Minibinder design against glutathione peroxidase

Glutathione peroxidase target: MAIHEHDCRTHRGEPFNLQALKGQVLLIVNVASRCGYTPQLRELERLYGRYRDRGFTVLAFPCNQFARQAPESALDFCAMSSSQYGVTFPIMQKVKVNGSQAHPLFKELKQHAPGVLGTTLIKWNFTKFLVGRDGRVIRRFAPGEGRDVLALALEEALDET

Starting binder: GKKIDEKELKKILDAFLEAVEKGKKTEEQKKKFISAFLEQVKKGKVSFKIKMPYLLEELFKGADKYKAEESIDEETGELSVTPKKK

Predicted complex (target, then binder):
């Protein structure tokens, strides 16, 4: 179904209004605090600062499914990300992204932007899903994919009408 | 043909992934290795485990003909891959 119809919550457990983000390009990311890729939080903040005025938002969901590298509460994750990486984009509820208990948003993202070997499994922290202004899931990005590839795809999505 | 020992195949994969992480493999070497590796997995219907699952998306690009079931051990982060019977 449409990405904007899912029930999502902030790091405080409060309803988050995804419907208000219709028309924006979204980058939806599962994140961790104790991962070699955690410094990407700063890079995501730079992207957010650069593009927010053109209709861009990052939604970051803490997830502890990859070697227990996000053991803290979503509240503590938000505090850490703000103080250590200057994050100002939304930090969301802590979720599972794989398995029967995966959050429905991630089940839809994975279905529309599958991985390799004929599976939809998310394989690590900082897997990213780019969603166009119309709610179409454009593609996923592995955590190690270069920043230039992501930035180019983001620019193309922002230029669509 | 000949079956390869599951433990030996895992050792070969782990060593290759370690070299990839250290930047010691070209794109051609990665493609060649992955193709040969998947042929052995298919031939022997061997399950395998990967300690560096974050490398998989890049390495297995274009290998979609090799359908598999996957799961992550949440404690270790290790990916398990089992060939699909289709």
């Amino acid at each position: 179904m449409a990405i904007h119809e899912h029930d999502c919550r902030t790091h405080r457990g409060e309803p988050f209004n995804l419907q208000a983000l219709k028309g924006q390009v979204l980058l939806i990311v599962n994140v961790a605090s104790r991962c070699g890729y955690t410094p990407q939080l700063r890079e995501l903040e730079r992207l957010y600062g650069r593009y927010r005025d053109r209709g861009f938002t990052v939604l970051a969901f803490p997830c502890n499914q990859f070697a227990r590298q996000a053991p803290e509460s979503a509240l503590d994750f938000c505090a850490m990300s703000s103080s250590q990486y200057g994050v100002t984009f939304p930090i969301m509820q802590k979720v599972k992204v794989n398995g029967s208990q995966a959050h429905p948003l991630f089940k839809e993202l994975k279905q529309h932007a599958p991985g390799v070997l004929g599976t939809t499994l998310i394989k690590w922290n900082f897997t990213k899903f780019l969603v166009g202004r119309d709610g179409r899931v454009i593609r996923r990005f592995a955590p190690g994919e270069g920043r230039d590839v992501l930035a180019l795809a983001l620019e193309e999505a922002l230029d669509e009408t | 043909g000949k079956k390869i020992d599951e433990k030996e195949l895992k050792k070969i994969l782990d060593a290759f992934l370690e070299a990839v992480e250290k930047g010691k493999k070209t794109e051609e070497q990665k493609k060649k290795f992955i193709s040969a590796f998947l042929e052995q997995v298919k031939k022997g219907k061997v399950s395998f485990k990967i300690k560096m699952p974050y490398l998989l998306e890049e390495l297995f690009k274009g290998a979609d003909k090799y359908k598999a079931e996957e799961s992550i051990d949440e404690e270790t982060g290790e990916l398990s891959v089992t060939p699909k019977k289709k």

All structures and effects described here came from computation, not from experiment.

The first candidate had glycine in place of Glu70, a residue in the binder's second strand that hydrogen-bonded to target Thr119, touched Leu121 and formed a salt bridge with Lys123. The mutation greatly weakened predicted affinity. No reliable complex emerged, perhaps because glycine gave up those side-chain contacts and loosened the strand.

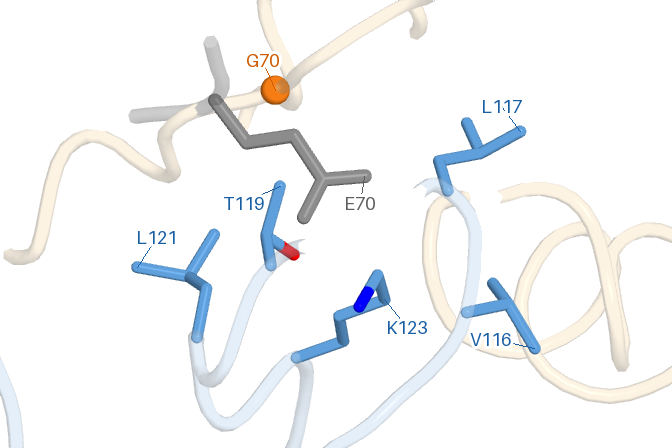
Glycine (orange) in place of Glu70 (gray), overlaid on the earlier pose, with target Thr119, Leu121 and Lys123 (blue). Dashes in these pictures mark polar contacts in a single prediction; only those that persist from model to model count as bonds in the text.

Next came proline in place of the same Glu70, the partner of target Thr119 and Lys123. Computed binding was far weaker. The binder's placement was again uncertain. Like glycine, proline lacks the carboxylate and suits strands poorly, so either factor could explain both results.

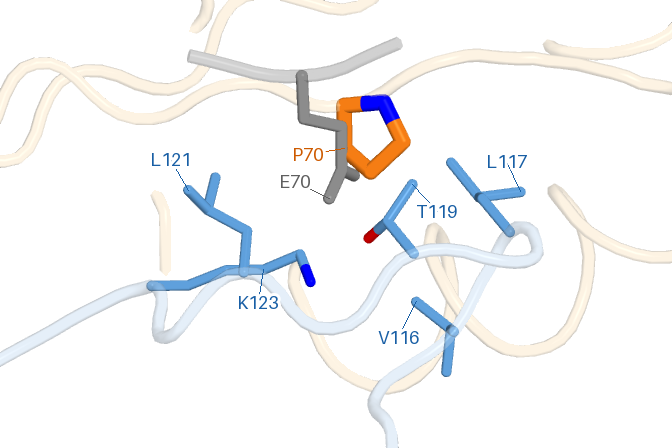
Proline in place of Glu70, overlaid on the earlier pose, with target Thr119 and Lys123.

Aspartate was tried in place of Glu75, a binder loop residue that lay against target Arg68 and paired with its charge. Next to the best design so far, this candidate was predicted to bind about equally well. The shorter side chain kept the salt bridge, suggesting that the extra length mattered little.

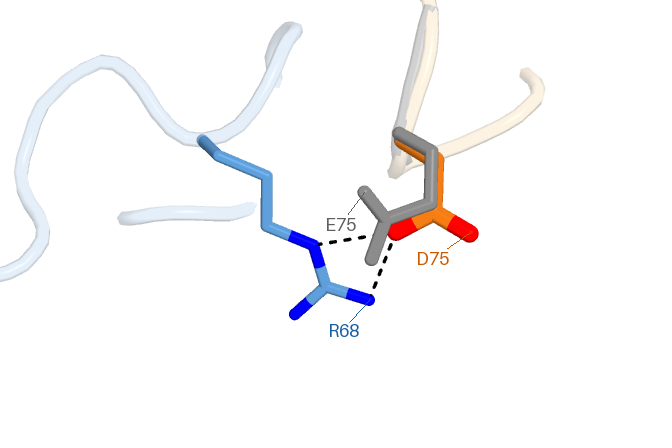
Aspartate in place of Glu75, with target Arg68.

In the binder's third helix, arginine went in place of Glu57, which touched target Val116 and Ala142 and formed a salt bridge with Lys123. Predicted affinity fell sharply. No dependable binding arrangement was found, plausibly because a positive side chain now faced the target's lysine.

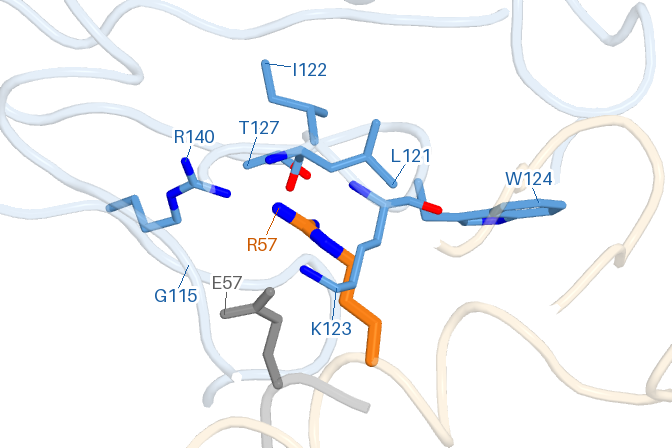
Arginine in place of Glu57, overlaid on the earlier pose, with target Lys123, Trp124 and Arg140.

Another candidate had methionine in place of Gly77, in the binder's third strand, which only grazed target Ala67 and Trp124. The calculation gave much weaker binding. The complex could not be modelled with confidence. There may have been no room for a side chain, or the backbone may have needed glycine's flexibility.

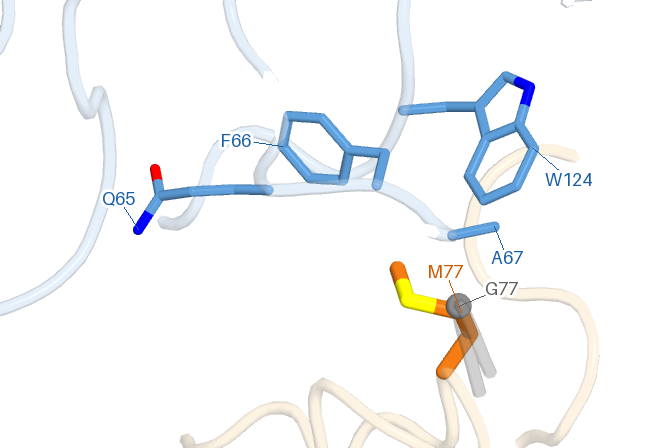
Methionine in place of Gly77, with target Ala67 and Trp124.

Lysine in place of the binder's Glu75 reversed a charge that had paired with target Arg68. This candidate was expected to bind about as well as the best design so far. The lysine still rested against Arg68, while binder Glu74 lost its salt bridge to that arginine and binder Glu57 gained a hydrogen bond to the backbone of target Val116. Negative charge at position 75 appeared dispensable.

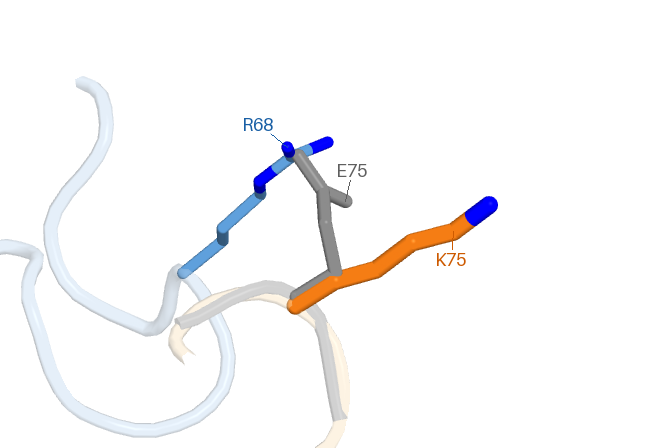
Lysine in place of Glu75, with target Arg68.

Tryptophan was then put in place of Glu74. This binder loop residue hydrogen-bonded to target Gln65, made backbone hydrogen bonds with Ala67 and Arg68, and formed salt bridges with Arg68 and Lys96. The mutation severely reduced predicted affinity. No convincing complex remained, probably because a bulky, neutral ring could not sustain that polar network.

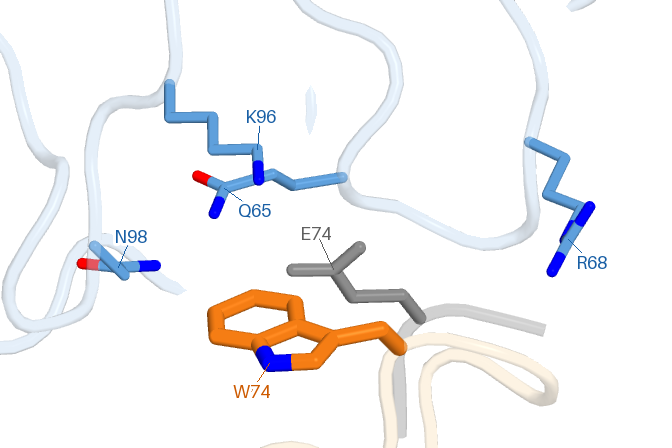
Tryptophan in place of Glu74, with target Gln65, Arg68 and Lys96.

Glutamine in place of binder Glu75 set a neutral side chain where the acid had met target Arg68. Computed binding was essentially unaltered. The glutamine only brushed target Ala67 and Arg68, again suggesting that this position contributed little.

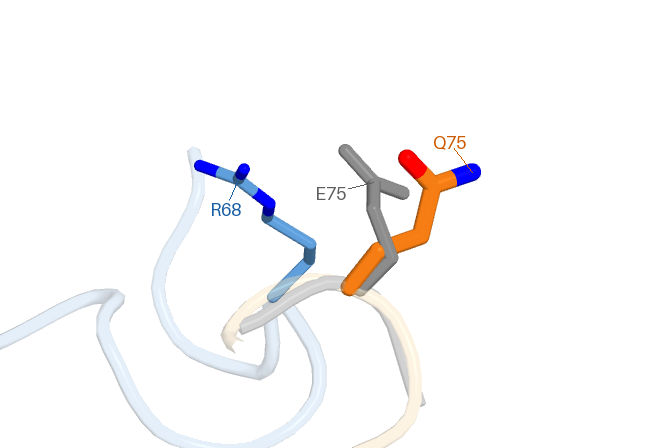
Glutamine in place of Glu75, with target Arg68.

The next candidate had isoleucine in place of Tyr54, which lay in the binder's third helix against target Tyr37 and Trp124. It was predicted to bind worse than the best design so far. Isoleucine kept both neighbours and reached target Pro143. Elsewhere, binder Lys65 met target Leu117 and Gly118, while binder Ala68 lost its backbone hydrogen bond to Leu117. A flat ring may have suited the aromatic patch better than a branched side chain.

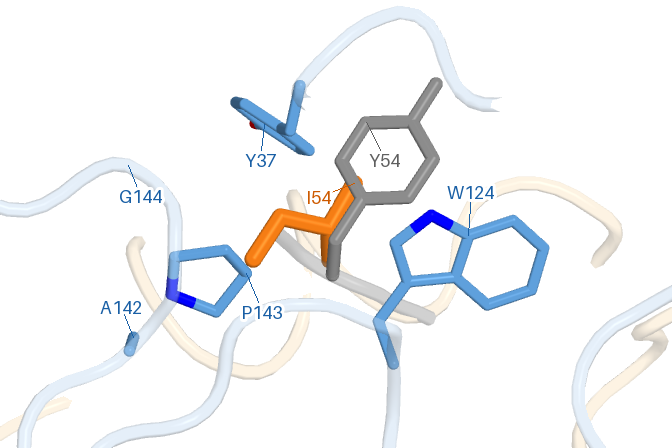
Isoleucine in place of Tyr54, with target Tyr37, Trp124 and Pro143.

Alanine went in place of Asp64, a binder loop residue in only faint contact with target Val116 and Leu117. Modelled binding came out far weaker. The binder could not be placed reliably. The contacts did not explain this, though the aspartate may have supported the loop's shape.

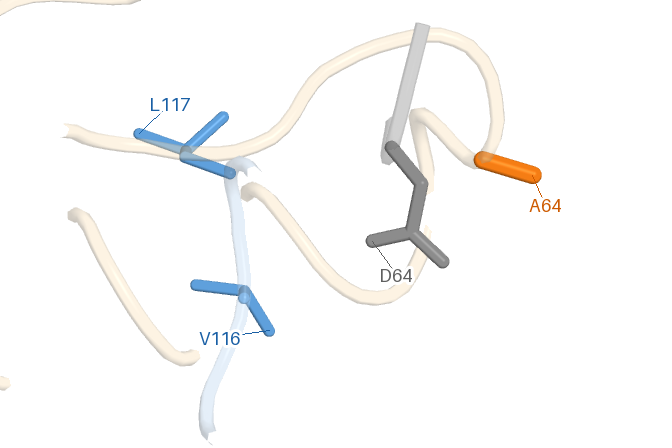
Alanine in place of Asp64, overlaid on the earlier pose, with target Val116 and Leu117.

Methionine was tried in place of Leu56, which leaned on target Lys123 from the binder's third helix. The mutation improved predicted affinity and was carried forward. Methionine kept that contact, and binder Glu57 now also touched target Gly115. The flexible, unbranched side chain may have let the helix settle more snugly.

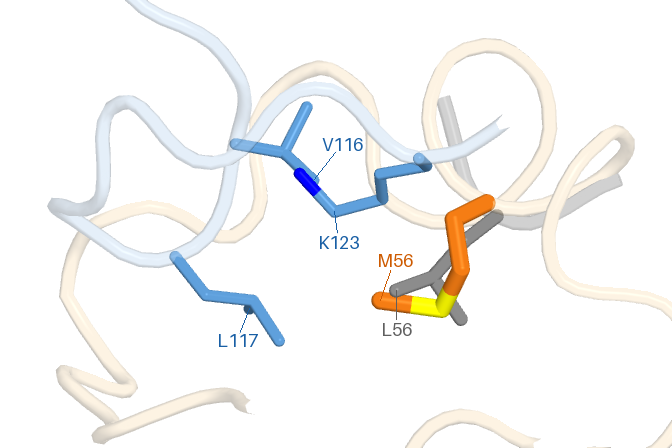
Methionine in place of Leu56, with target Val116, Leu117 and Lys123.

On this new background, aspartate went in place of Pro53, which sat in the same helix against target Trp124. Compared with the best design so far, the candidate was predicted to bind far worse. It yielded no trustworthy complex, possibly because a charged group was a poor substitute for a nonpolar ring beside tryptophan.

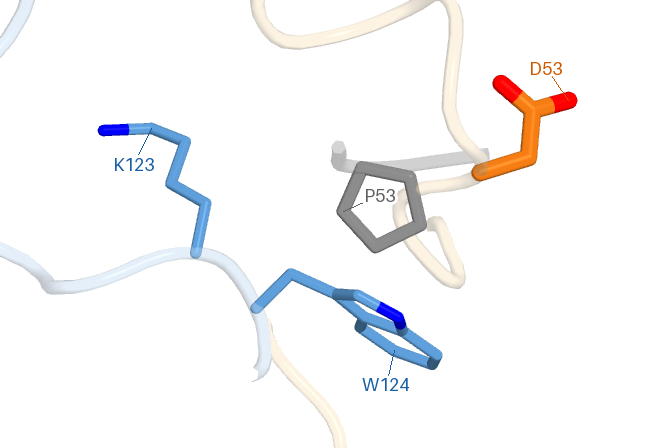
Aspartate in place of Pro53, overlaid on the earlier pose, with target Lys123 and Trp124.

Tyrosine followed in place of Ile72, a residue of the binder's second strand that touched target Phe66 and Leu121. The mutation lowered predicted affinity. Tyrosine kept target Phe66, exchanged Leu121 for Trp124 and hydrogen-bonded to the backbone of Ala67. Binder Met56 and Glu57 gained interactions with target Val116, but binder Glu74 lost its backbone bonds to target Ala67 and Arg68 and its salt bridge to Arg68. The larger ring probably displaced the neighbouring loop.

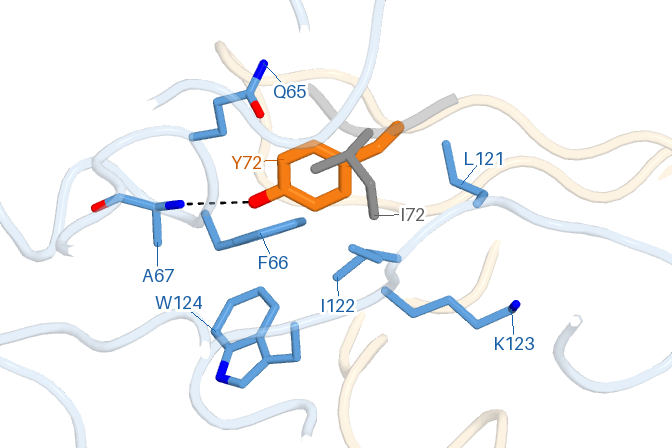
Tyrosine in place of Ile72, with target Phe66, Ala67, Leu121 and Trp124.

In the binder's third strand, isoleucine went in place of Pro83, which had no consistent contact with the target. Computed binding was tighter, and the mutation was kept alongside Met56. Isoleucine reached target Leu117. Binder Glu57 gained a hydrogen bond to the backbone of target Val116, while binder Glu70 lost touch with target Leu121. The added hydrophobic contact, or a more regular strand, could account for the gain.

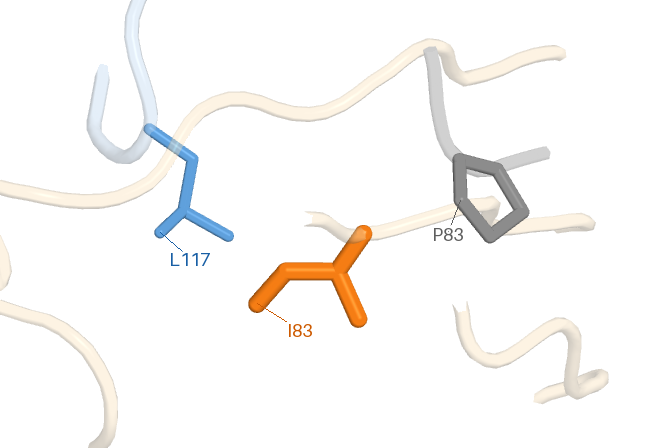
Isoleucine in place of Pro83, with target Leu117.

Tryptophan was put in place of binder Glu57, which by then touched target Gly115 and Ala142, hydrogen-bonded to the Val116 backbone and paired with Lys123. The candidate was expected to bind much worse than the best design so far. Its position on the target was unresolved, likely reflecting the lost charge and perhaps the added bulk.

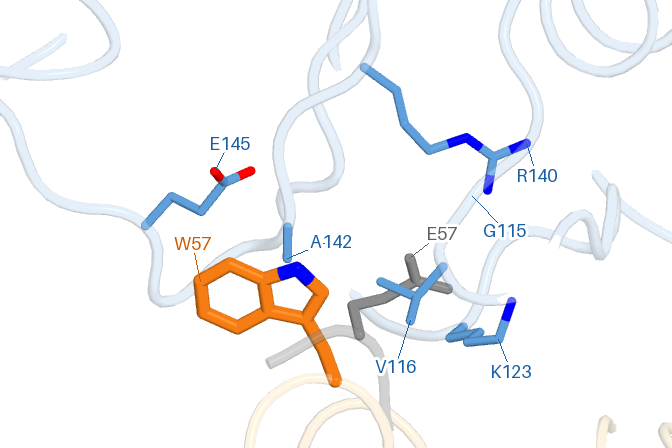
Tryptophan in place of Glu57, with target Val116, Lys123 and Ala142.

Threonine in place of Glu57 put a small, neutral side chain among target Gly115, Val116, Lys123 and Ala142. Predicted affinity dropped steeply. Threonine still touched Val116 and Ala142 but made neither the salt bridge nor the hydrogen bond, and binder Phe60 lost contact with target Val116. As with arginine and tryptophan, the missing carboxylate seemed the likeliest cause.

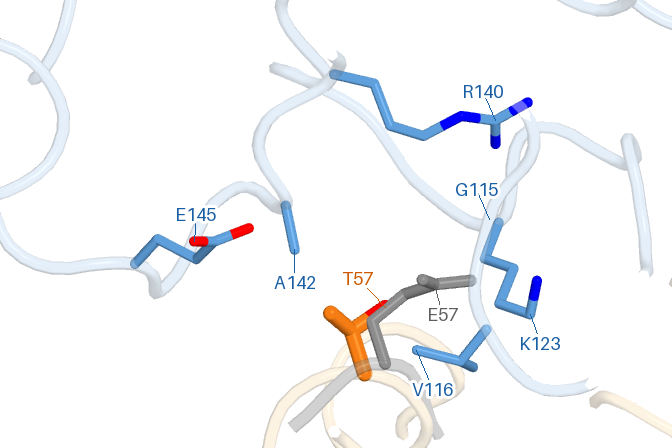
Threonine in place of Glu57, with target Val116, Lys123 and Ala142.

Tryptophan was also tried in place of Ala68, in the binder's second strand, which lay against target Leu117 and shared a backbone hydrogen bond with it. The calculation gave far weaker binding. No credible complex was obtained, perhaps because the large ring kept the two backbones apart.

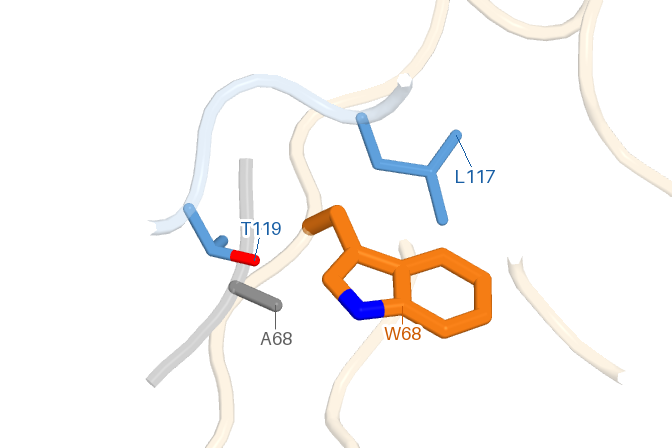
Tryptophan in place of Ala68, with target Leu117 and Thr119.

The best design overall carried methionine in place of Leu56 and isoleucine in place of Pro83. It was predicted to bind far better than the starting binder, and its interface was modelled with confidence.

Final binder: GKKIDEKELKKILDAFLEAVEKGKKTEEQKKKFISAFLEQVKKGKVSFKIKMPYLMEELFKGADKYKAEESIDEETGELSVTIKKK

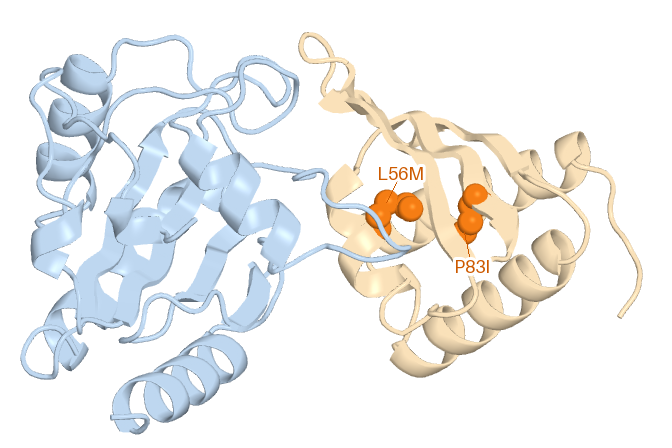
The final complex, with the target pale blue, the binder pale orange, and binder Met56 and Ile83 as orange spheres.

The predictions favored a binder that met the target's positive charges with acidic side chains: Glu57 and Glu70 at target Lys123, and Glu74 at target Arg68 and Lys96. Binder position 75 was tolerant despite its salt bridge, accepting acidic, neutral and basic residues alike.

Around these charges, the predictions favored well-fitted nonpolar and aromatic groups. These were Pro53 and Tyr54 against target Trp124, Met56 along target Lys123, Ile72 against target Phe66 and Leu121, and Ile83 at target Leu117, which the untested binder Phe60 also touched. They disfavored removing the glutamates at binder positions 57, 70 and 74, adding bulk at Ala68, Ile72 or Gly77, putting an acid at Pro53, and trading the ring of Tyr54 for isoleucine. Light contact did not make a position safe to change, as binder Asp64 and Gly77 showed.